The target is a PadR-like family transcriptional regulator from Vulcanisaeta.

Target sequence: MSQKALNRLMIKLTKENLWIYIVKLLMERPMYGYEIAKEIRERFNIDITNVGVYVVLYKMERDGLLETFISNGSKMYRLRPDTIELWLRARDFISSILKQVFNCGVDCGPGKT

Starting nanobody, numbered sequentially along the chain: QVQLVESGGGSVQAGGSLRLSCAASGSTLSLFTMAWFRQAPGKGREGVAVIGRSTAYADAVKGRFTISQDNAKNTLYLQMNSLKPEDTAMYYCAAVIGRGGFVLNLEEPWYNYWGQGTQVTVSS

Predicted complex (target, then binder):
Amino acid sequence: MSQKALNRLMIKLTKENLWIYIVKLLMERPMYGYEIAKEIRERFNIDITNVGVYVVLYKMERDGLLETFISNGSKMYRLRPDTIELWLRARDFISSILKQVFNCGVDCGPGKT
Amino acid sequence: QVQLVESGGGSVQAGGSLRLSCAASGSTLSLFTMAWFRQAPGKGREGVAVIGRSTAYADAVKGRFTISQDNAKNTLYLQMNSLKPEDTAMYYCAAVIGRGGFVLNLEEPWYNYWGQGTQVTVSS
């Protein structure tokens, strides 16, 4: 019973805010949708279907966070110019929660109690 | 928002050299893959050279052109040697976010930041 709240938090911070991880990936280079889905699972250990990733990609394009272009006959994704600033503001918001709630800033981590 | 401004174009005899510069402002070049494109009269815009974690060149310019950048000056360069009349074109600086380990690409749709261009004319 006590783990339901933690599990909800984990889902909210991963699957339900996947855009944070997608922006991180696209800050490295443009990618195909299949590459993004693969990296989400392999790099971040987020258990999400390919369909789930493509739904988020569609919403992100609609919301102006990324744009698409065709390379080798397939759709690729890249960041729009101001998305990095939004992503950094999200980081700052999360950092403030860590400071206010857990009495730590960027120093929170295993072994840093 | 990065803004890109090219310079260093001009007229030169075949066999001569020019160095193009692209000054960037509004962001640091270290966040970007940078490229030079060119457009000859009546032709489409084609990739010439690209720099990210490595470099790549169009076959037509390999061994004659060298792309480089100076991060302290936030400036991209194209050294053009052994120029030929067919190198006559408007030259554009281009950029896209990301310098990760992807294969460097000379295809125009990859780039979403562009300068206004500088003219290079090579007479025979």

All structures and binding changes here are computed predictions, not laboratory measurements.

## Variant 1: position 112

We begin in the binder's CDR3 loop with threonine in place of Asn112, and computed binding goes down. The asparagine hydrogen-bonds to the target's Glu67 and lies against its Arg78. With threonine, the binder cannot be placed reliably, perhaps because the shorter, branched side chain cannot reach Glu67. We keep the starting design.

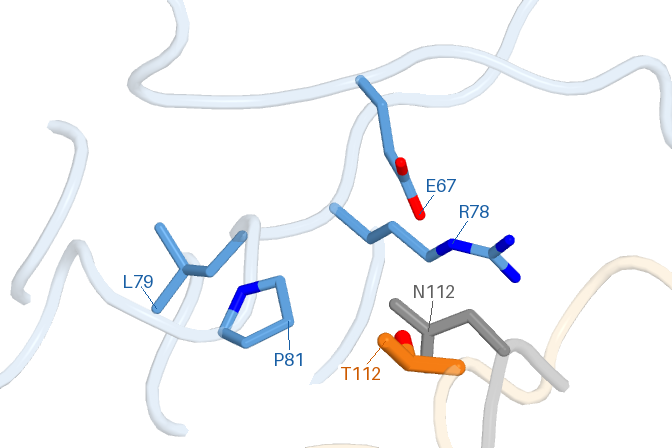
Threonine (orange) in place of Asn112 (gray), with the target's Glu67, Arg78, Leu79 and Pro81 in blue. Each close-up shows one of several predicted models, with close polar atoms joined by dashes; a bond that most other predictions lack is treated as absent in the text.

## Variant 2: positions 97, 98, 102 and 103

Next come valine in place of Ile97, alanine in place of Gly98, glycine in place of Phe102 and alanine in place of Val103, all in CDR3. This variant is predicted to bind better.

Valine keeps isoleucine's contacts with the target's Leu79 and Ile84 and adds Pro81. Position 102 gives up contact with the target's Arg29 and Pro30 for a backbone hydrogen bond to its Glu28. The binder's Arg99 and Gly100 lose their backbone bonds to that glutamate, and Arg99 bonds to the target's Met27 instead. The loop seems to resettle, though no single mutation can take the credit. This becomes the best design so far.

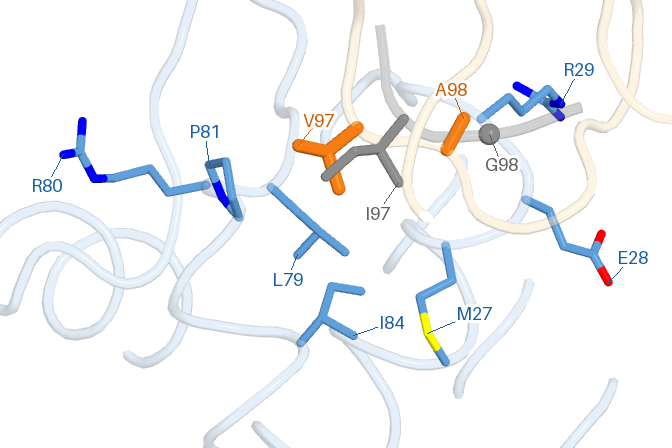
Valine in place of Ile97 and alanine in place of Gly98, with target residues including Met27, Arg29, Leu79 and Pro81.

## Variant 3: position 111

With glycine in place of Tyr111 in CDR3, computed binding drops sharply. The tyrosine only grazes the target's Arg78, yet without it the complex becomes uncertain. Its ring may support the loop's shape, which flexible glycine would loosen.

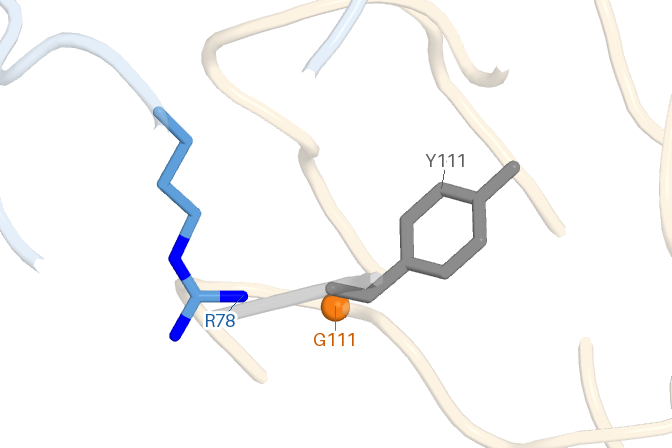
Glycine in place of Tyr111, laid onto the earlier design's pose beside the target's Arg78.

## Variant 4: position 53

In CDR2, glycine in place of Arg53 leaves computed binding about the same. Neither residue makes lasting contact with the target, and although a little shifts in CDR3, we keep the arginine.

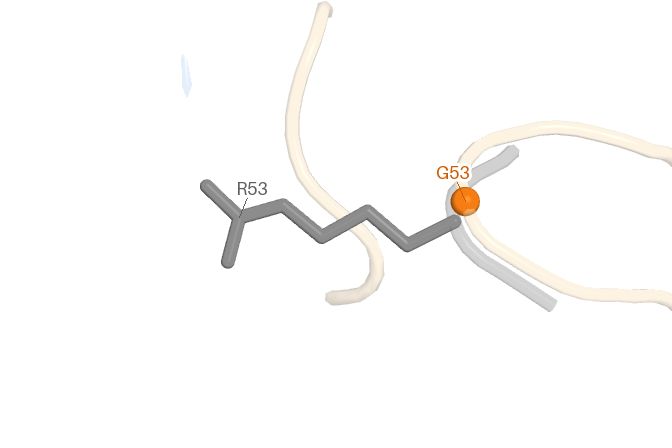
Glycine in place of Arg53, with no target residue close enough to draw.

## Variant 5: positions 100, 110, 111 and 112

Back in CDR3, we combine serine in place of Gly100, phenylalanine in place of Trp110, leucine in place of Tyr111 and histidine in place of Asn112. The result is predicted to bind far worse.

Trp110 normally rests against the target's Arg29, Pro30, Phe69 and Met76, a patch that a smaller ring may cover poorly. But there is no dependable structure of this variant, and we cannot divide the blame among its mutations.

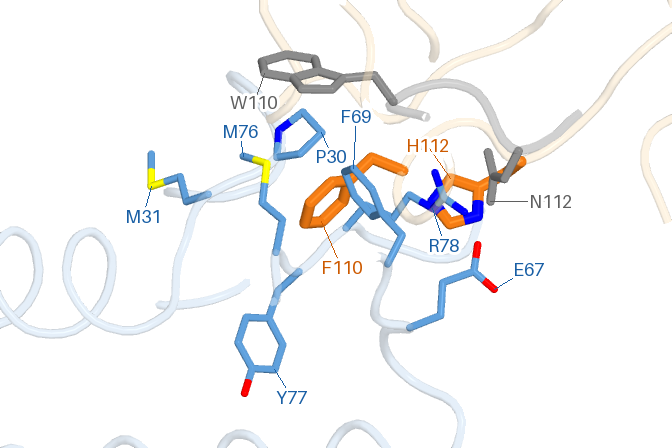
Phenylalanine in place of Trp110 and histidine in place of Asn112, laid onto the earlier pose near the target's Pro30, Glu67, Phe69 and Arg78.

## Variant 6: position 110

Now take tyrosine in place of Trp110, alone. Computed binding falls steeply. Tryptophan's broad contact and its backbone hydrogen bond to the target's Arg78 give way to an uncertain arrangement. Being aromatic is apparently not enough here; the patch seems to need the larger double ring.

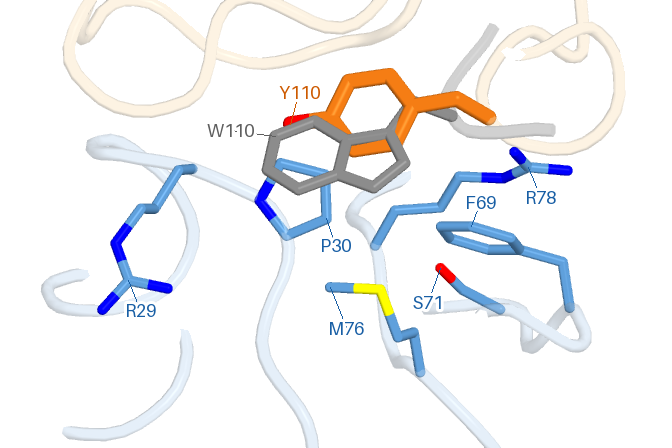
Tyrosine in place of Trp110, with target residues including Pro30, Phe69, Met76 and Arg78.

## Variant 7: position 96

Leucine in place of Val96, early in CDR3, sends computed binding up. Valine lies against the target's Arg78, whereas leucine meets its Pro30. The longer hydrocarbon side chain plausibly suits that nonpolar ring, even though the binder's Gly102 loses its backbone bond to the target's Glu28. We carry leucine forward.

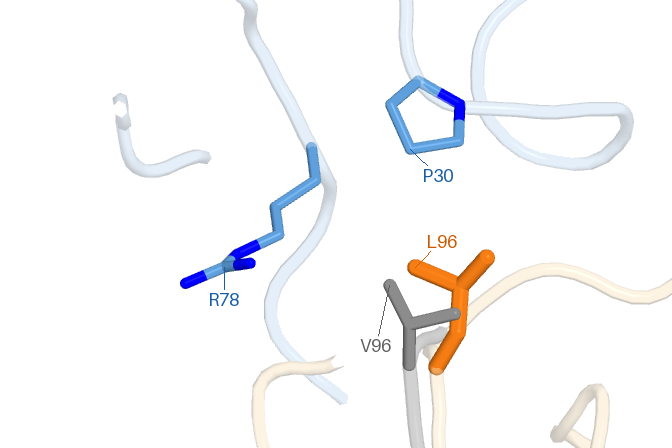
Leucine in place of Val96, with the target's Pro30 and Arg78.

## Variant 8: position 101

With glutamate in place of Gly101 in CDR3, the design is predicted to bind far better. Glycine has no consistent contact, and glutamate merely brushes the target's Glu28, which carries the same charge, so direct contact does not explain the gain. The binder's Ala98 does now settle against the target's Arg29, suggesting an effect on loop shape. Glu101 joins the best design so far.

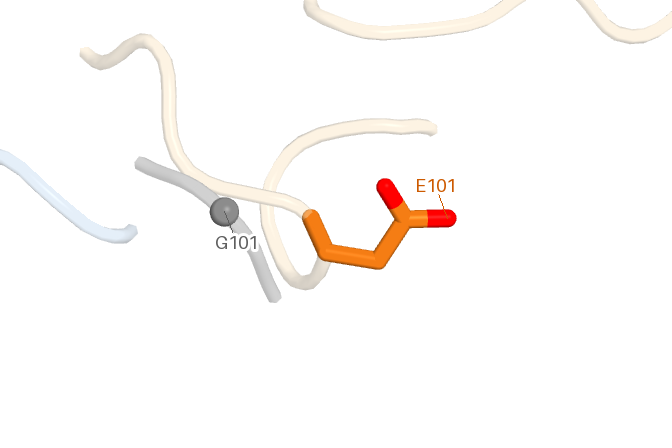
Glutamate in place of Gly101, with no target residue near enough to show.

## Variant 9: positions 97, 102, 111 and 112

Here CDR3 has isoleucine in place of Val97, lysine in place of Gly102, aspartate in place of Tyr111 and tryptophan in place of Asn112. Computed binding goes down a long way.

By now Asn112 hydrogen-bonds to both the target's Glu67 and the backbone of its Leu79, a role that bulky tryptophan is unlikely to fill. No clear binding arrangement emerges, however, and any of these mutations could contribute.

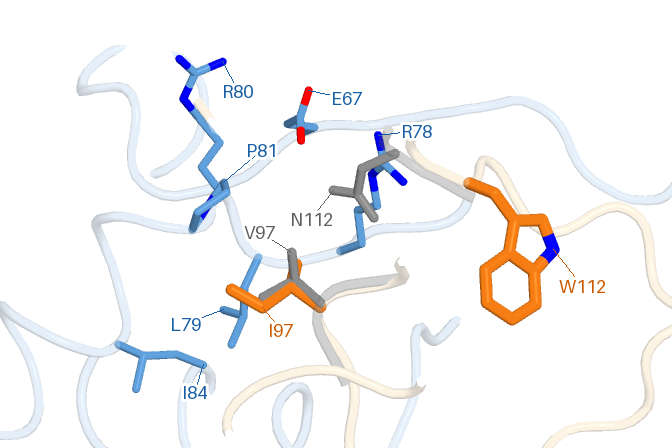
Isoleucine in place of Val97 and tryptophan in place of Asn112, near the target's Glu67, Arg78, Leu79 and Ile84.

## Variant 10: position 102

Isoleucine in place of Gly102 lowers computed binding greatly. The glycine skims the target's Glu28 and Arg29, while isoleucine holds no contact, and the binder's Val2 also leaves the target's Pro81. This stretch of CDR3 may depend on a backbone shape that a branched residue resists.

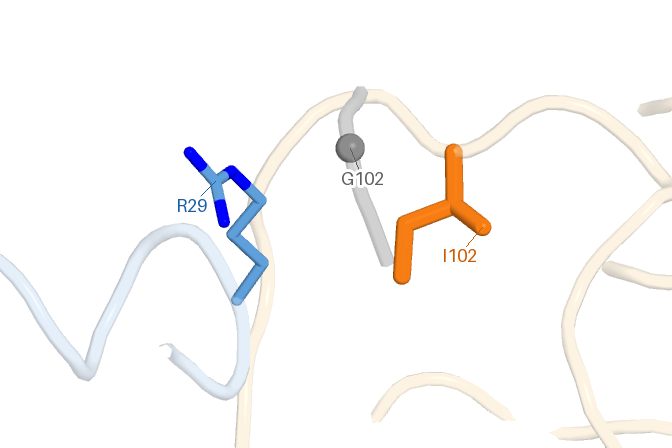
Isoleucine in place of Gly102, with the target's Arg29.

## Variant 11: position 98

A variant with methionine in place of Ala98 is predicted to bind much worse. Alanine's methyl group tucks against the target's Arg29; with methionine, the binder finds no convincing position. There is probably too little room at this point in CDR3 for a long side chain.

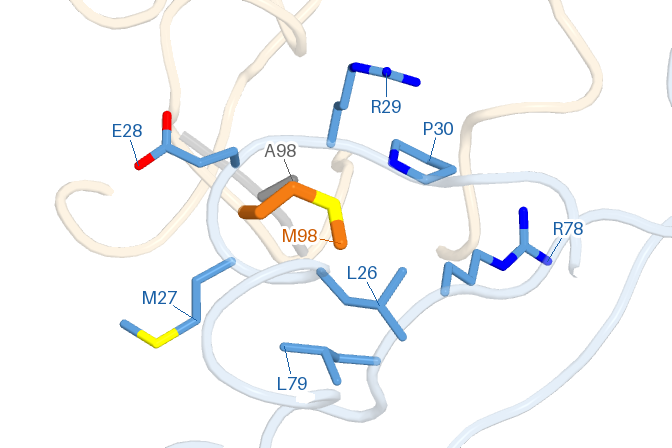
Methionine in place of Ala98, with the target's Leu26 through Pro30, Arg78 and Leu79.

## Variant 12: positions 96, 97, 110 and 111

Consider serine in place of Leu96, threonine in place of Val97, valine in place of Trp110 and asparagine in place of Tyr111. Together they take computed binding far down.

Leu96 normally covers the target's Pro30, and Val97 nestles among its Leu79, Arg80, Pro81 and Ile84. The replacements are smaller or more polar, and the complex is no longer well defined. Lost nonpolar surface across CDR3 is a likely cause.

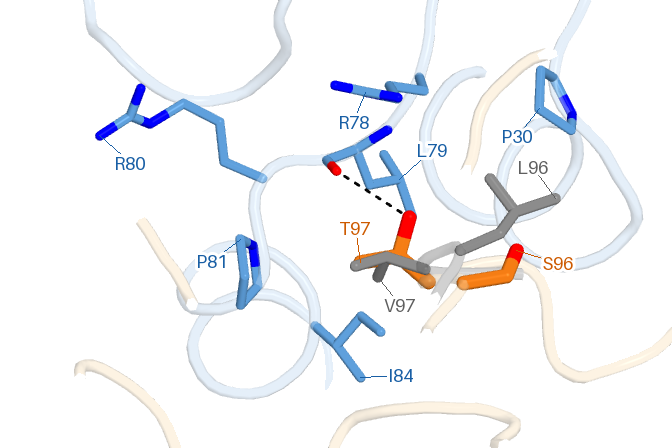
Threonine in place of Val97 and serine in place of Leu96, near the target's Pro30, Leu79, Pro81 and Ile84.

## Variant 13: positions 97, 98, 109 and 112

This CDR3 variant carries tryptophan in place of Val97, leucine in place of Ala98, histidine in place of Pro109 and tryptophan in place of Asn112. It is predicted to bind far worse.

All the original residues touch the target, with Pro109 meeting its Phe69 and making a backbone hydrogen bond to its Arg78. Every replacement is larger, so crowding is plausible, but the new structure is too uncertain to confirm it.

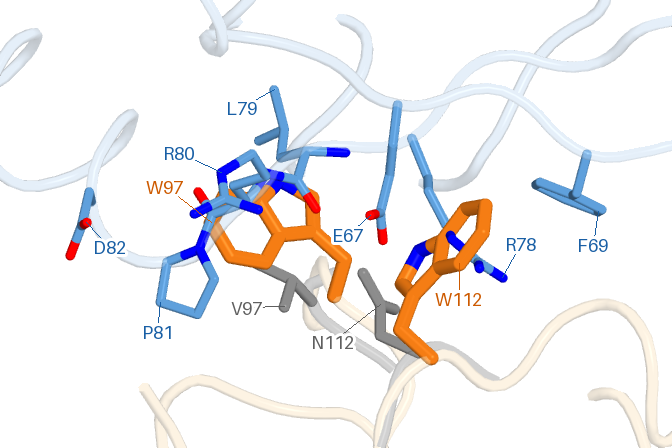
Tryptophan in place of both Val97 and Asn112, laid onto the earlier pose near the target's Glu67, Arg78, Leu79 and Pro81.

## Variant 14: position 29

Computed binding holds about steady with isoleucine in place of Leu29 in the binder's CDR1. Neither side chain engages the target. The binder's Trp110 gains a hydrogen bond to the target's Ser71 without evident benefit, and leucine stays.

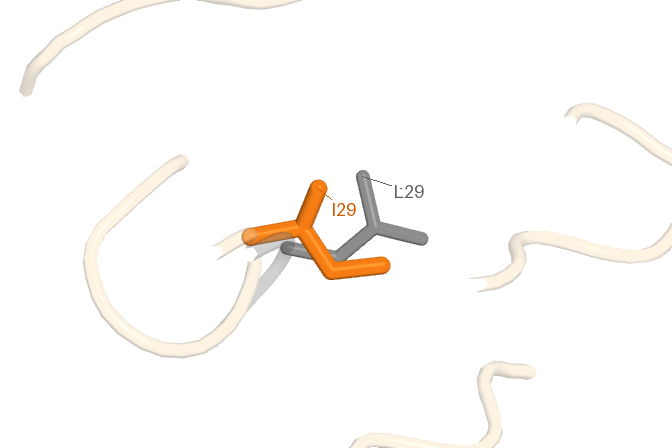
Isoleucine in place of the binder's Leu29, with no target residue within drawing range.

## Variant 15: position 56

Lysine in place of Ala56, in CDR2, makes little difference to computed binding. This position has no stable target contact before or after, and the bond from Trp110 to the target's Ser71 appears again. We retain alanine.

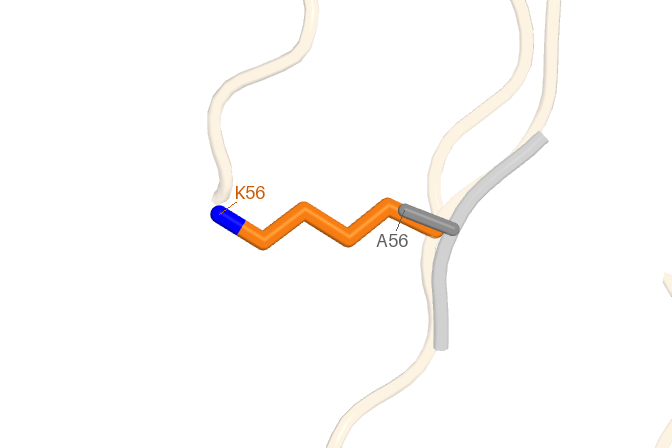
Lysine in place of Ala56, with no target residue close enough to appear.

## Variant 16: position 96

With phenylalanine in place of Leu96, the nanobody is predicted to bind about as well. Both residues reach the target's Pro30, which seems to accept either hydrophobic partner. The binder's Glu107 and Trp110 gain hydrogen bonds to the target's Ser71, while Asn112 loses its bond to the target's Leu79 and Val2 its contact with the target's Pro81. The best design so far keeps leucine.

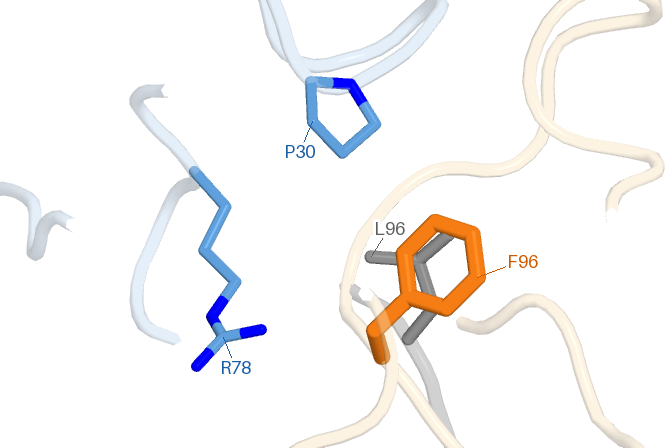
Phenylalanine in place of Leu96, with the target's Pro30 and Arg78.

## Variant 17: position 54

Put glycine in place of Ser54 in CDR2, and computed binding is essentially unchanged. Neither residue has a persistent partner on the target, and the mutation is not carried forward.

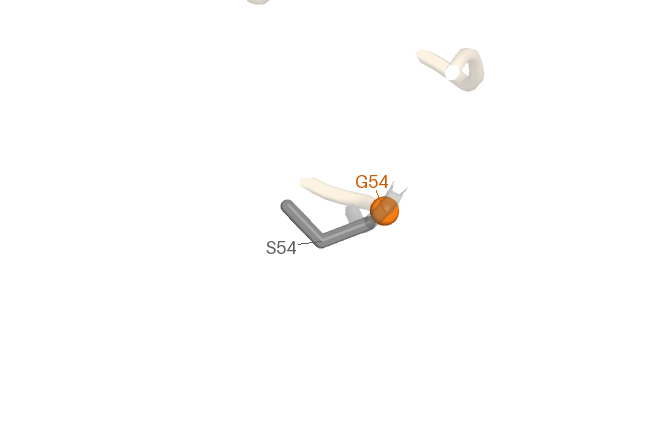
Glycine in place of Ser54, with no target residue near enough to draw.

## Variant 18: position 103

Aspartate in place of Ala103, in CDR3, brings computed binding down sharply. Alanine leans on the target's Arg29; aspartate keeps that contact and adds a salt bridge. The contacts do not explain the loss, though repulsion from the target's Glu28 or the binder's Glu101 is conceivable. A new salt bridge is no guarantee of improvement.

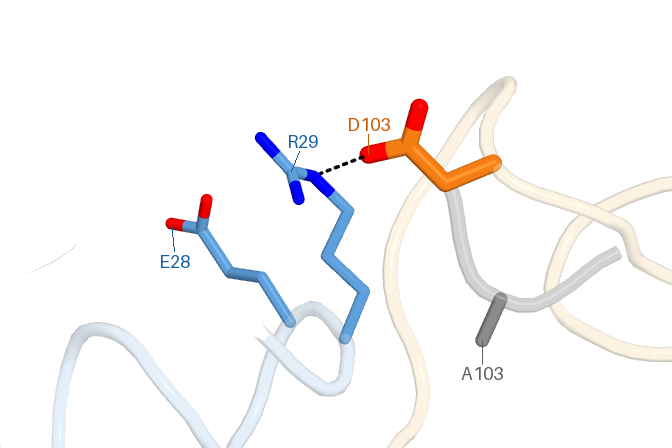
Aspartate in place of Ala103, with the target's Glu28 and Arg29.

## Variant 19: positions 96, 101, 109 and 112

Now CDR3 takes isoleucine in place of Leu96, lysine in place of Glu101, arginine in place of Pro109 and tyrosine in place of Asn112. This combination is predicted to bind much worse.

Isoleucine still meets the target's Pro30, while lysine reverses the charge at 101 and makes no lasting contact. Arginine only grazes the target, losing proline's close fit to the target's Phe69 and the backbone bond to its Arg78. Tyrosine touches the target's Glu67 and Arg78 but lacks asparagine's hydrogen bonds. Those losses may matter, though no mutation is isolated.

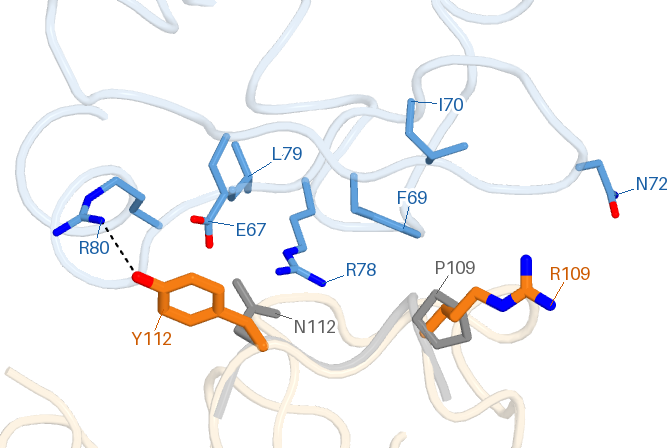
Tyrosine in place of Asn112 and arginine in place of Pro109, near the target's Glu67, Phe69, Arg78 and Leu79.

## What the predictions favor

The best design overall is variant 8, which differs from the start by Leu96, Val97, Ala98, Glu101, Gly102 and Ala103. It is predicted to bind far better than the starting nanobody, with moderate confidence in the modelled interface.

Final sequence: QVQLVESGGGSVQAGGSLRLSCAASGSTLSLFTMAWFRQAPGKGREGVAVIGRSTAYADAVKGRFTISQDNAKNTLYLQMNSLKPEDTAMYYCAALVARGEGALNLEEPWYNYWGQGTQVTVSS

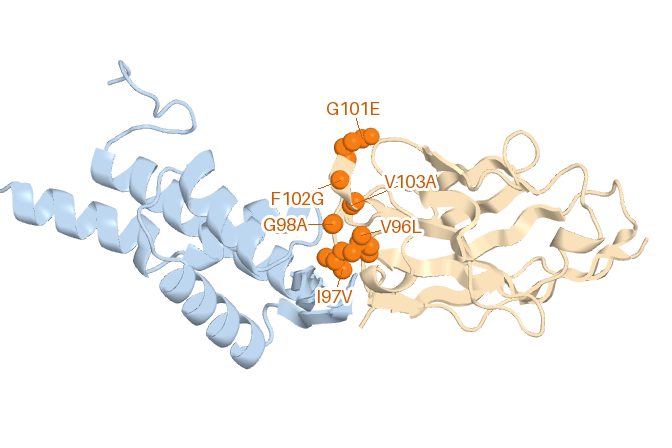
The final complex, with the target pale blue, the binder pale orange and the side chains that differ from the start as orange spheres.

CDR3 carries this interface. The predictions favor tryptophan at 110 over the target's Pro30, Phe69 and Met76, and leucine or phenylalanine at 96 against that same proline. They favor asparagine at 112, which bonds to the target's Glu67 and Leu79. Val97 and Pro109, changed only in combinations, supply compact nonpolar contacts, while the backbones of Arg99 and Gly100 pair with the target's Met27 and Glu28. The binder's Val2, Phe32 and Tyr113 gather around the target's Pro81.

The predictions also favor small, uncharged residues at 98, 102 and 103, along with glutamate at 101 and tyrosine at 111, although those last two hardly touch the target. The mutations tried in CDR1 and CDR2 make little difference. To preserve computed binding, avoid a smaller ring at 110, glycine at 111, threonine at 112, bulk at 98 or 102, and aspartate at 103.